# Substitutions in a nanobody against a Paenibacillus FeS cluster biogenesis protein

The target is an FeS cluster biogenesis domain-containing protein from Paenibacillus.

Target sequence: MHITFTDSAVDQLKPHLQDGERSLKLLYDTEGCGCVVSGVPALMLVQEGEKDDVRGQGDPFEVLYQPRYEVFFEPKLTIDYSPQRRSFTLKSDNQIYTNELRFMRT

Starting nanobody, numbered sequentially rather than by an antibody scheme: EVQLVESGGGLVQPGGSLTLSCAASGFSSSSNPMAWYRQAPGKKRELVAGVLGDRPIIYMDSVKGRFTISRDNAKNSVYLQMNSLRAEDTAVYYCAAAYLSEDAKKYWGQGTLVTVSS

The predicted pose of the binder on its target:
Amino acid sequence: MHITFTDSAVDQLKPHLQDGERSLKLLYDTEGCGCVVSGVPALMLVQEGEKDDVRGQGDPFEVLYQPRYEVFFEPKLTIDYSPQRRSFTLKSDNQIYTNELRFMRT
Amino acid sequence: EVQLVESGGGLVQPGGSLTLSCAASGFSSSSNPMAWYRQAPGKKRELVAGVLGDRPIIYMDSVKGRFTISRDNAKNSVYLQMNSLRAEDTAVYYCAAAYLSEDAKKYWGQGTLVTVSS
Repeated sequence: MHITFTDSAVDQLKPHLQDGERSLKLLYDTEGCGCVVSGVPALMLVQEGEKDDVRGQGDPFEVLYQPRYEVFFEPKLTIDYSPQRRSFTLKSDNQIYTNELRFMRT
Repeated sequence: EVQLVESGGGLVQPGGSLTLSCAASGFSSSSNPMAWYRQAPGKKRELVAGVLGDRPIIYMDSVKGRFTISRDNAKNSVYLQMNSLRAEDTAVYYCAAAYLSEDAKKYWGQGTLVTVSS
């Protein structure tokens, strides 16, 4: 899995990564506490990955991902940010996955 | 041993319909993530539709409203109902699944050919 970040996305994300202690993780958010029962893709800021997380290739940021959900992702993805919508987009060359990619800071 | 076997491909005229099936064996969880991919000649393999549990979670924009992914929980099988077929839907269709064990392996079927031509 390889993820390219647009310049707009880099500008939004770089301030959160400058301390060198956090990484990005692309995941499916499957929380069941009144949220969506099925998973949705999300981008999360984490201090360290979970044991089974895999380190994906990224430009410019490396991205962790869960191998069990890789089946829902094409091998080359792009993360963009729209200042007008104030939201991230997850897409491939073939399709837009979502224009409302959630950025979660825990 | 995990196996995925696709069936239901064939030759169909534009505007026609086909139902693809993917039978999974060697694991019994109906919660496994499963998806259909397709690959046209000279193109990259692309995600078509995905299901988590019994709920569809994604469709490729060009197939929305024409294709429906579903899962038969009792048979551990995933289906792709393809309606209003177009020439650009011509491809080898692959079933993919993630095994929810410790090895977290991704599995692919051998593919089934769909040809949409008059």

All structures and changes in binding described here are predictions, not measurements.

## CDR3 and the target's Pro67–Phe73 stretch

The binder's Lys106, in CDR3, rests against target Val71. What does K106R do?

Predicted affinity rises, and this mutant becomes the parent sequence. Arg106 packs against target Glu70 and Val71 and hydrogen-bonds to the backbone of Glu70 and Phe73, probably because its broad guanidinium group can bridge carbonyls. Elsewhere, binder Ile57 gains a backbone hydrogen bond with target Gly39.

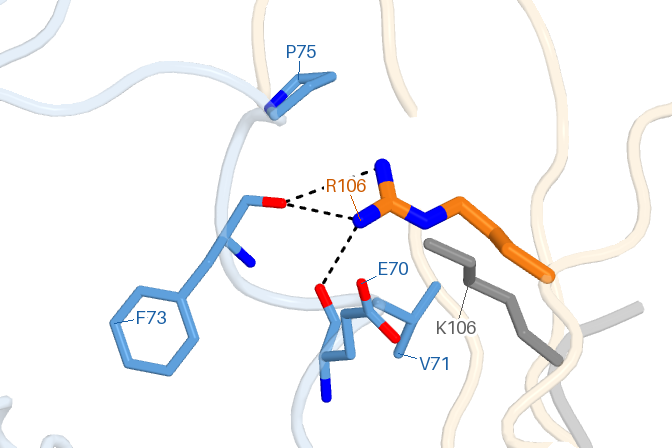
K106R beside target Glu70, Val71, Phe73 and Pro75, with the old side chain gray, the new one orange and target residues blue. The close-ups each come from a single predicted structure, whose polar contacts are dashed; the text follows the consensus of the predictions, so the two can differ.

Nearby, binder Ala104 touches target Pro67. How does A104F fare together with R106Y, which replaces that arginine?

The calculation strongly disfavors the pair and yields no reliable complex. Lost arginine hydrogen bonds or crowding by two rings could be responsible.

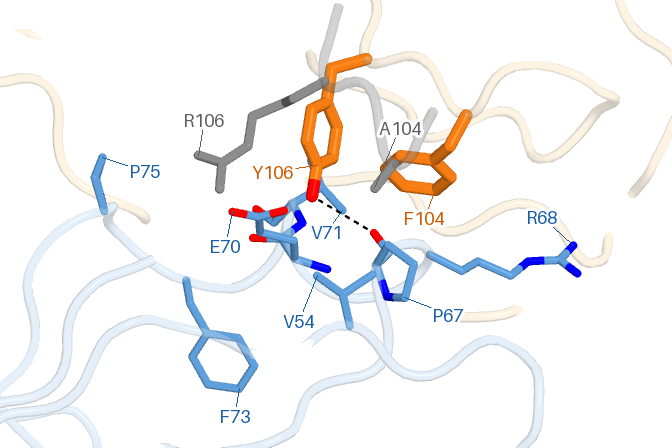
A104F and R106Y near target Pro67, Arg68, Glu70, Val71 and Phe73.

## The three CDRs around target Tyr28, Gly39 and Phe72

In CDR2, Leu52 contacts target Tyr69, and Ile58 contacts target Tyr28. What follows from L52Y with I58G?

The modelled interaction gets much weaker. Tyr52 reaches target Tyr69 and Phe72, but Gly58 hardly meets Tyr28, and the backbone bond to target Gly39 disappears. Glycine may remove both packing and stiffness, though the tyrosine could share the blame.

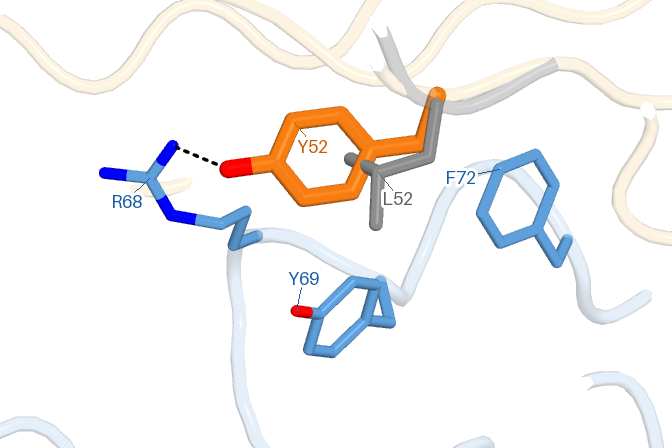
L52Y with target Arg68, Tyr69 and Phe72.

Binder Ser31 makes a backbone hydrogen bond to target Arg68, while Pro56 skims target Val36, Val37 and Ser38. What happens with S31P and P56M?

This is a far poorer predicted binder, with no dependable placement on the target. Proline might distort CDR1, but the two effects cannot be separated.

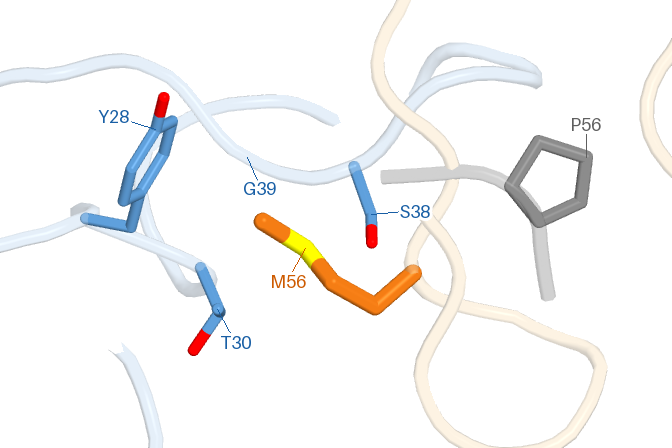
P56M laid onto the parent's pose, near target Tyr28, Thr30, Ser38 and Gly39.

Binder Arg55 hydrogen-bonds to target Ser38, and Arg106 to the target backbone at Glu70 and Phe73. What is the effect of R55I plus R106I?

Predicted affinity falls sharply. Ile106 still packs against target Glu70 and Val71, and Ile55 grazes target Val37. Neither side chain can donate a hydrogen bond, which plausibly explains the decline.

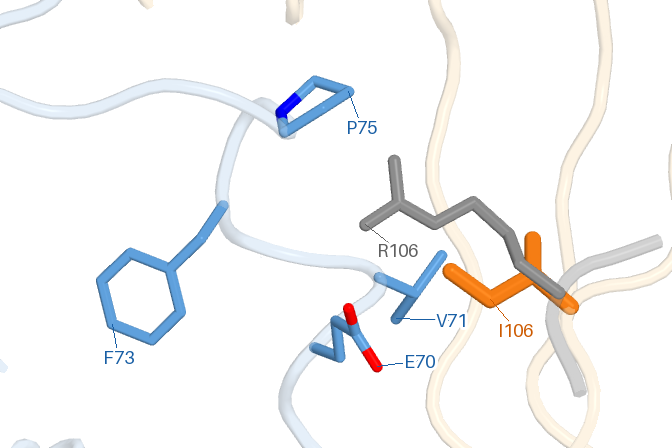
R106I beside target Glu70, Val71, Phe73 and Pro75.

Binder Ser101 only brushes target Pro67. What if S101D accompanies R106G, at the arginine bridging target Glu70 and Phe73?

The combination is predicted to diminish binding greatly, and its geometry is uncertain. Glycine cannot supply the arginine's side-chain bonds, a likely cost whatever the aspartate does.

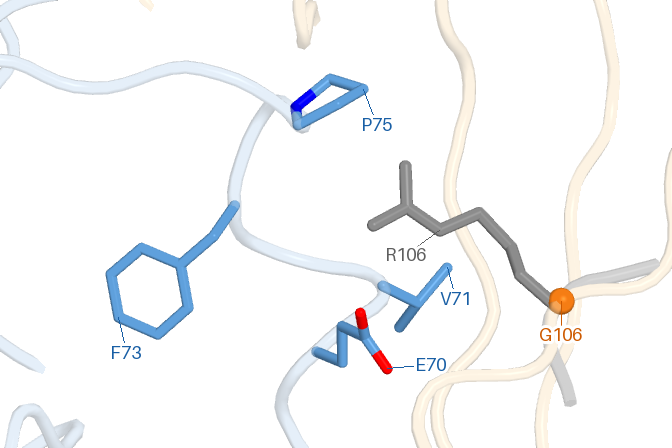
R106G laid onto the parent's pose, with target Glu70, Val71, Phe73 and Pro75.

Binder Ile57 lies against target Thr30 and Phe72 and pairs its backbone with Gly39. How does I57P do alongside S31M, at the serine bonded to target Arg68?

The mutant is heavily disfavored by the calculation, leaving no trustworthy contacts to inspect. Proline lacks an amide hydrogen and may interrupt the backbone pairing; the methionine's part is unknown.

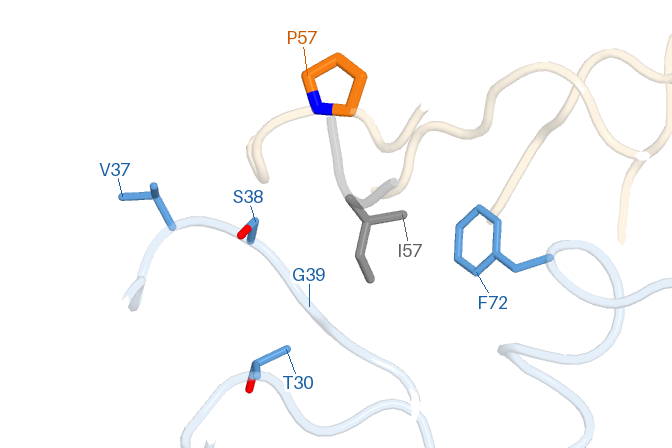
I57P among target Thr30, Val37, Ser38, Gly39 and Phe72.

Binder Arg55 still bonds to target Ser38, and Pro56 sits loosely by target Val36 to Ser38. What comes of R55I with P56L?

The modelled interaction gets stronger, and both substitutions enter the parent sequence. Ile55 has no consistent partner, whereas Leu56 nestles among target Tyr28, Gly39, Tyr69 and Phe72. Covering this aromatic patch with a nonpolar side chain is the likely benefit, although P56L is not tested alone.

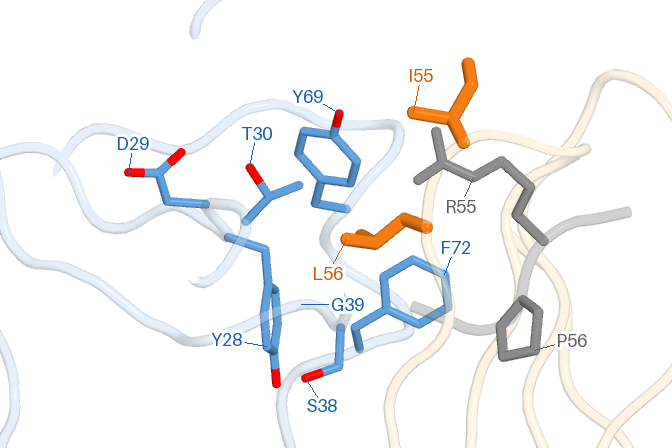
R55I and P56L near target Tyr28, Ser38, Gly39, Tyr69 and Phe72, with the old binder laid onto the new pose.

## CDR1 and CDR3 over target Arg68, Val71 and Phe72

Binder Ala35 touches target Phe72, and Arg106 now meets target Pro75 while keeping its bonds to Glu70 and Phe73. What do A35T and R106G bring?

Predicted affinity falls a long way, and no clear binding mode emerges. As in the earlier R106G mutant, lost hydrogen bonds are a plausible cause, but threonine may also contribute.

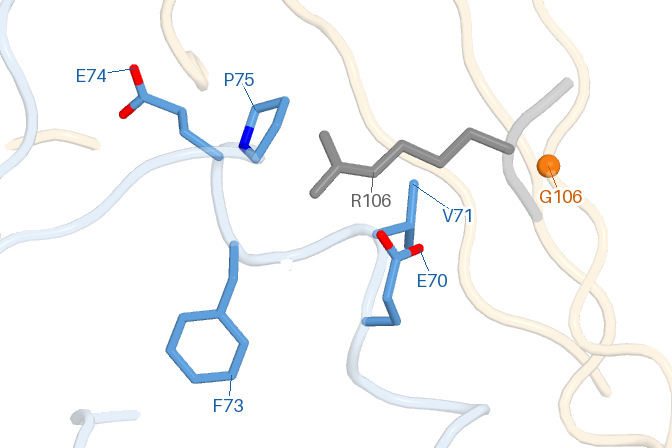
R106G superimposed on the parent's pose, by target Glu70, Val71, Phe73, Glu74 and Pro75.

Pro33 of CDR1 sits against target Arg68, Val71 and Phe72. How does the single substitution P33W turn out?

It gives a much poorer predicted binder that cannot be placed with confidence. The indole is probably too large for this spot, and the loop may also miss proline's rigidity.

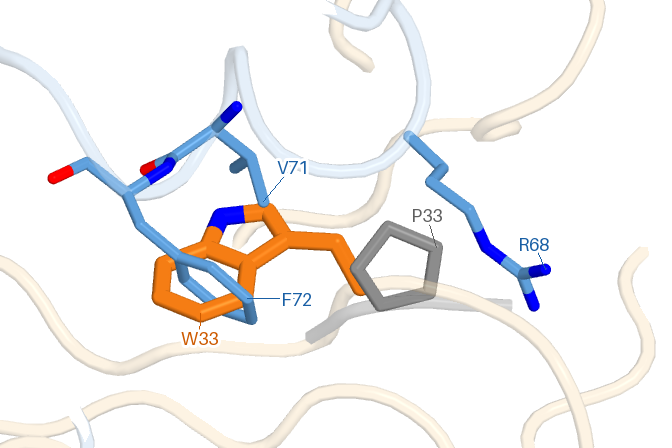
P33W laid onto the parent's pose, against target Arg68, Val71 and Phe72.

Binder Ala98 shares target Val71 with Pro33. What about P33Y combined with A98D?

The calculation strongly disfavors this mutant, and the complex is unresolved. The result fits a size limit at position 33, though burying a carboxylate against valine could be costly too.

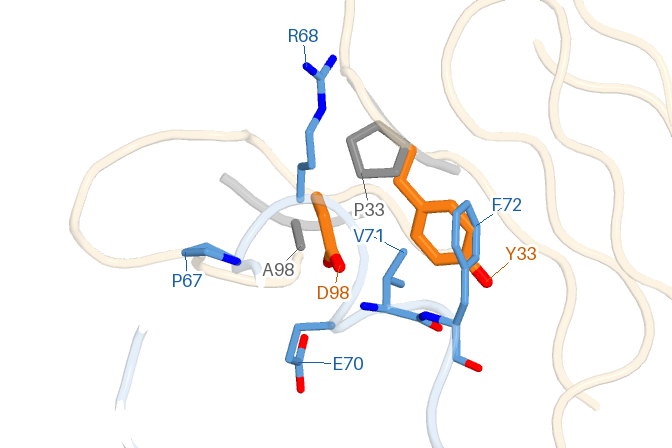
P33Y and A98D laid onto the parent's pose, with target Pro67, Arg68, Glu70, Val71 and Phe72.

In CDR3, Ala97 just reaches target Val71, and Asp103 has no regular target contact. What results from A97M with D103Y?

The modelled interaction becomes far weaker, without a credible bound structure. The old contacts offer little explanation; perhaps the added bulk reshapes CDR3.

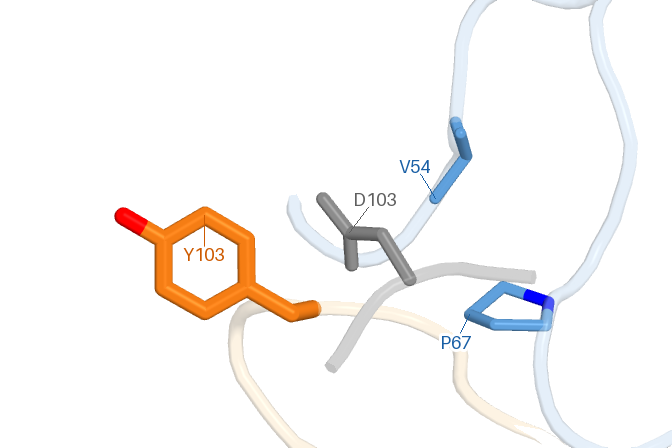
D103Y near target Val54 and Pro67.

Binder Met34 makes only glancing contact with target Phe72. How does M34V fare with D103G, at that same unengaged aspartate?

Together they are predicted to boost binding, and both join the parent sequence. Neither new residue engages the target more than before. Binder Ile58 gains contact with target Gly39, while Arg106 loses target Pro75 and its bond to Phe73. These contacts do not readily explain the gain, which may come from loop shape.

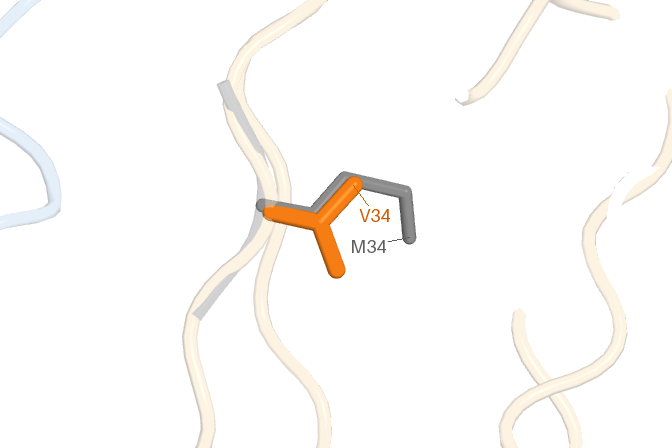
M34V, with no target residue close enough to draw.

In this parent, binder Ser31 has no lasting contact with the target. Does S31D make a difference?

Predicted affinity is essentially unchanged, and serine stays. Asp31 finds no steady partner either, suggesting that its charge stays in solvent.

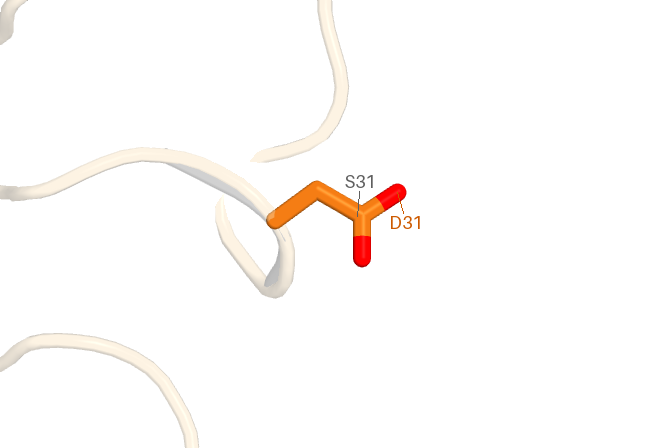
S31D, with no target residue near enough to show.

Binder Ala35 leans on target Phe72, and Leu100 on target Arg68. What is the outcome of A35T with L100Q?

The pair is predicted to diminish binding severely. Thr35 packs against target Val71 and Phe72 and adds a hydrogen bond to the Val71 backbone, but Gln100 lets go of Arg68. Either the leucine's packing matters or threonine fits less well than its contacts suggest; both mutants carrying A35T fare badly.

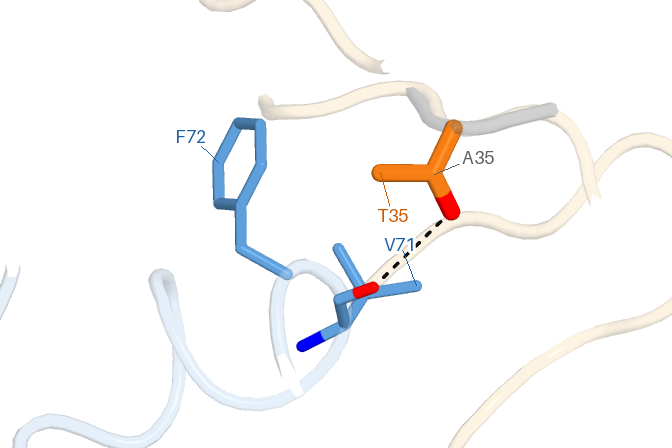
A35T beside target Val71 and Phe72.

## CDR2 and the target's aromatic patch

Binder Gly50 lies at the very edge of contact with target Phe72. What does a side chain do here, in G50N?

It makes a far poorer predicted binder, with no well-defined position on the target. The space beside Phe72 is probably too tight or too nonpolar for asparagine, so sparse contacts need not mean spare room.

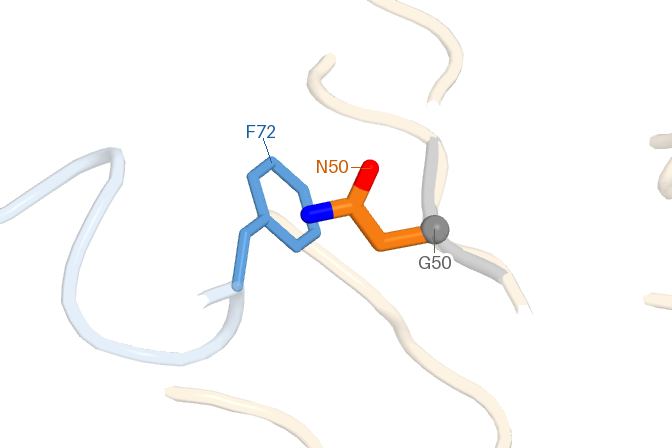
G50N laid onto the parent's pose, next to target Phe72.

Binder Ile58 packs against target Tyr28, Gly39 and Phe72. How does I58F compare?

Predicted affinity falls. Phe58 keeps both aromatic partners but loses target Gly39, and binder Lys44 loses its backbone hydrogen bond to target Asn94. A branched aliphatic side chain seems to fit better than a flat ring.

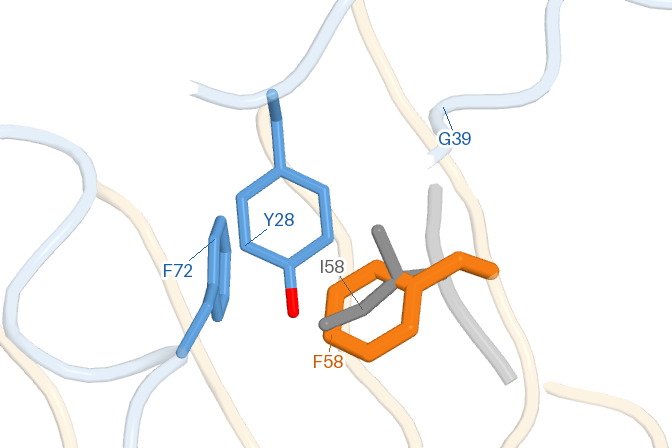
I58F with target Tyr28, Gly39 and Phe72.

Binder Leu56 contacts target Tyr28, Gly39, Tyr69 and Phe72, and Ala104 contacts target Pro67. What happens with L56P and A104G?

This mutant is strongly disfavored by the calculation. Pro56 trades that packing for a backbone hydrogen bond with target Ser38, and Gly104 loses Pro67. This supports a role for the leucine without isolating it.

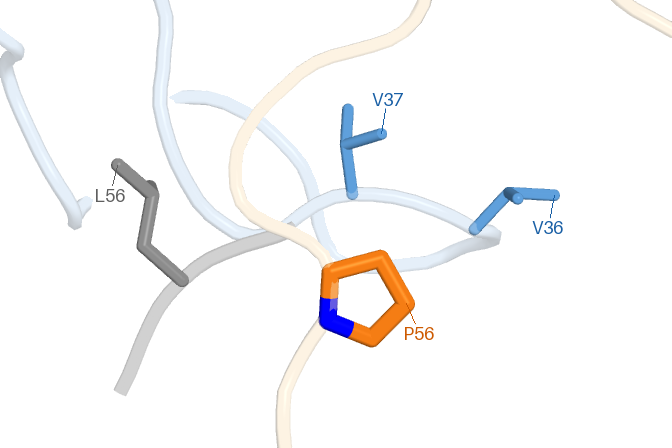
L56P near target Val36 and Val37, with the old binder laid onto the new pose.

Binder Leu56 and Ile58 both meet target Tyr28, Gly39 and Phe72. What do L56Y and I58L do together?

The modelled interaction gets much weaker. Tyr56 keeps the leucine's partners and adds target Thr30, but Leu58 loses Gly39, and binder Pro33 and Leu52 both part from target Arg68. The larger ring or the altered branching may shift the fit across the interface.

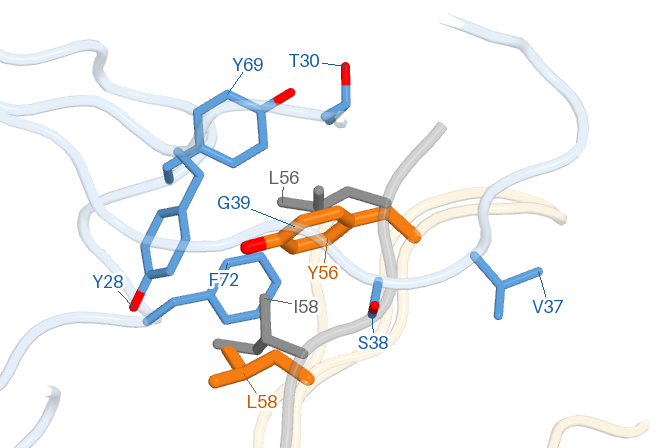
L56Y and I58L among target Tyr28, Thr30, Gly39, Tyr69 and Phe72.

## The whole interface

The best design carries M34V, R55I, P56L, D103G and K106R. It is a far better predicted binder than the starting nanobody, and its interface is modelled with confidence.

Final sequence: EVQLVESGGGLVQPGGSLTLSCAASGFSSSSNPVAWYRQAPGKKRELVAGVLGDILIIYMDSVKGRFTISRDNAKNSVYLQMNSLRAEDTAVYYCAAAYLSEGAKRYWGQGTLVTVSS

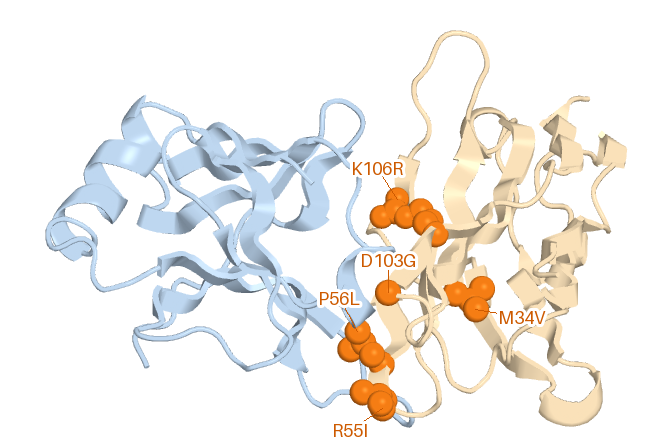
The final complex, with the target pale blue, the binder pale orange and side chains that differ from the start as orange spheres.

The predictions favor a close nonpolar fit around target Phe72 and its neighbors Tyr28 and Tyr69. Binder Leu52, Leu56 and Ile58 supply branched aliphatic side chains, while Pro33, Ala35 and Gly50 stay compact. Binder Leu100 and Ala104 cover target Arg68 and Pro67.

They also favor hydrogen bonds to the target's backbone: from binder Arg106 to Glu70, from Tyr37 to Val71 and Phe73, and from the Ile57 main chain to Val37 and Gly39. Framework residues 44–47 and Met60 meet the target's Asp93–Tyr97 stretch, although they, like Tyr37, are never varied.

The predictions argue most directly against tryptophan at binder position 33, asparagine at 50 and phenylalanine at 58. With less certainty, because the substitutions come in pairs, they discourage replacing Arg106 or Leu56, or placing threonine at 35 or proline at 57.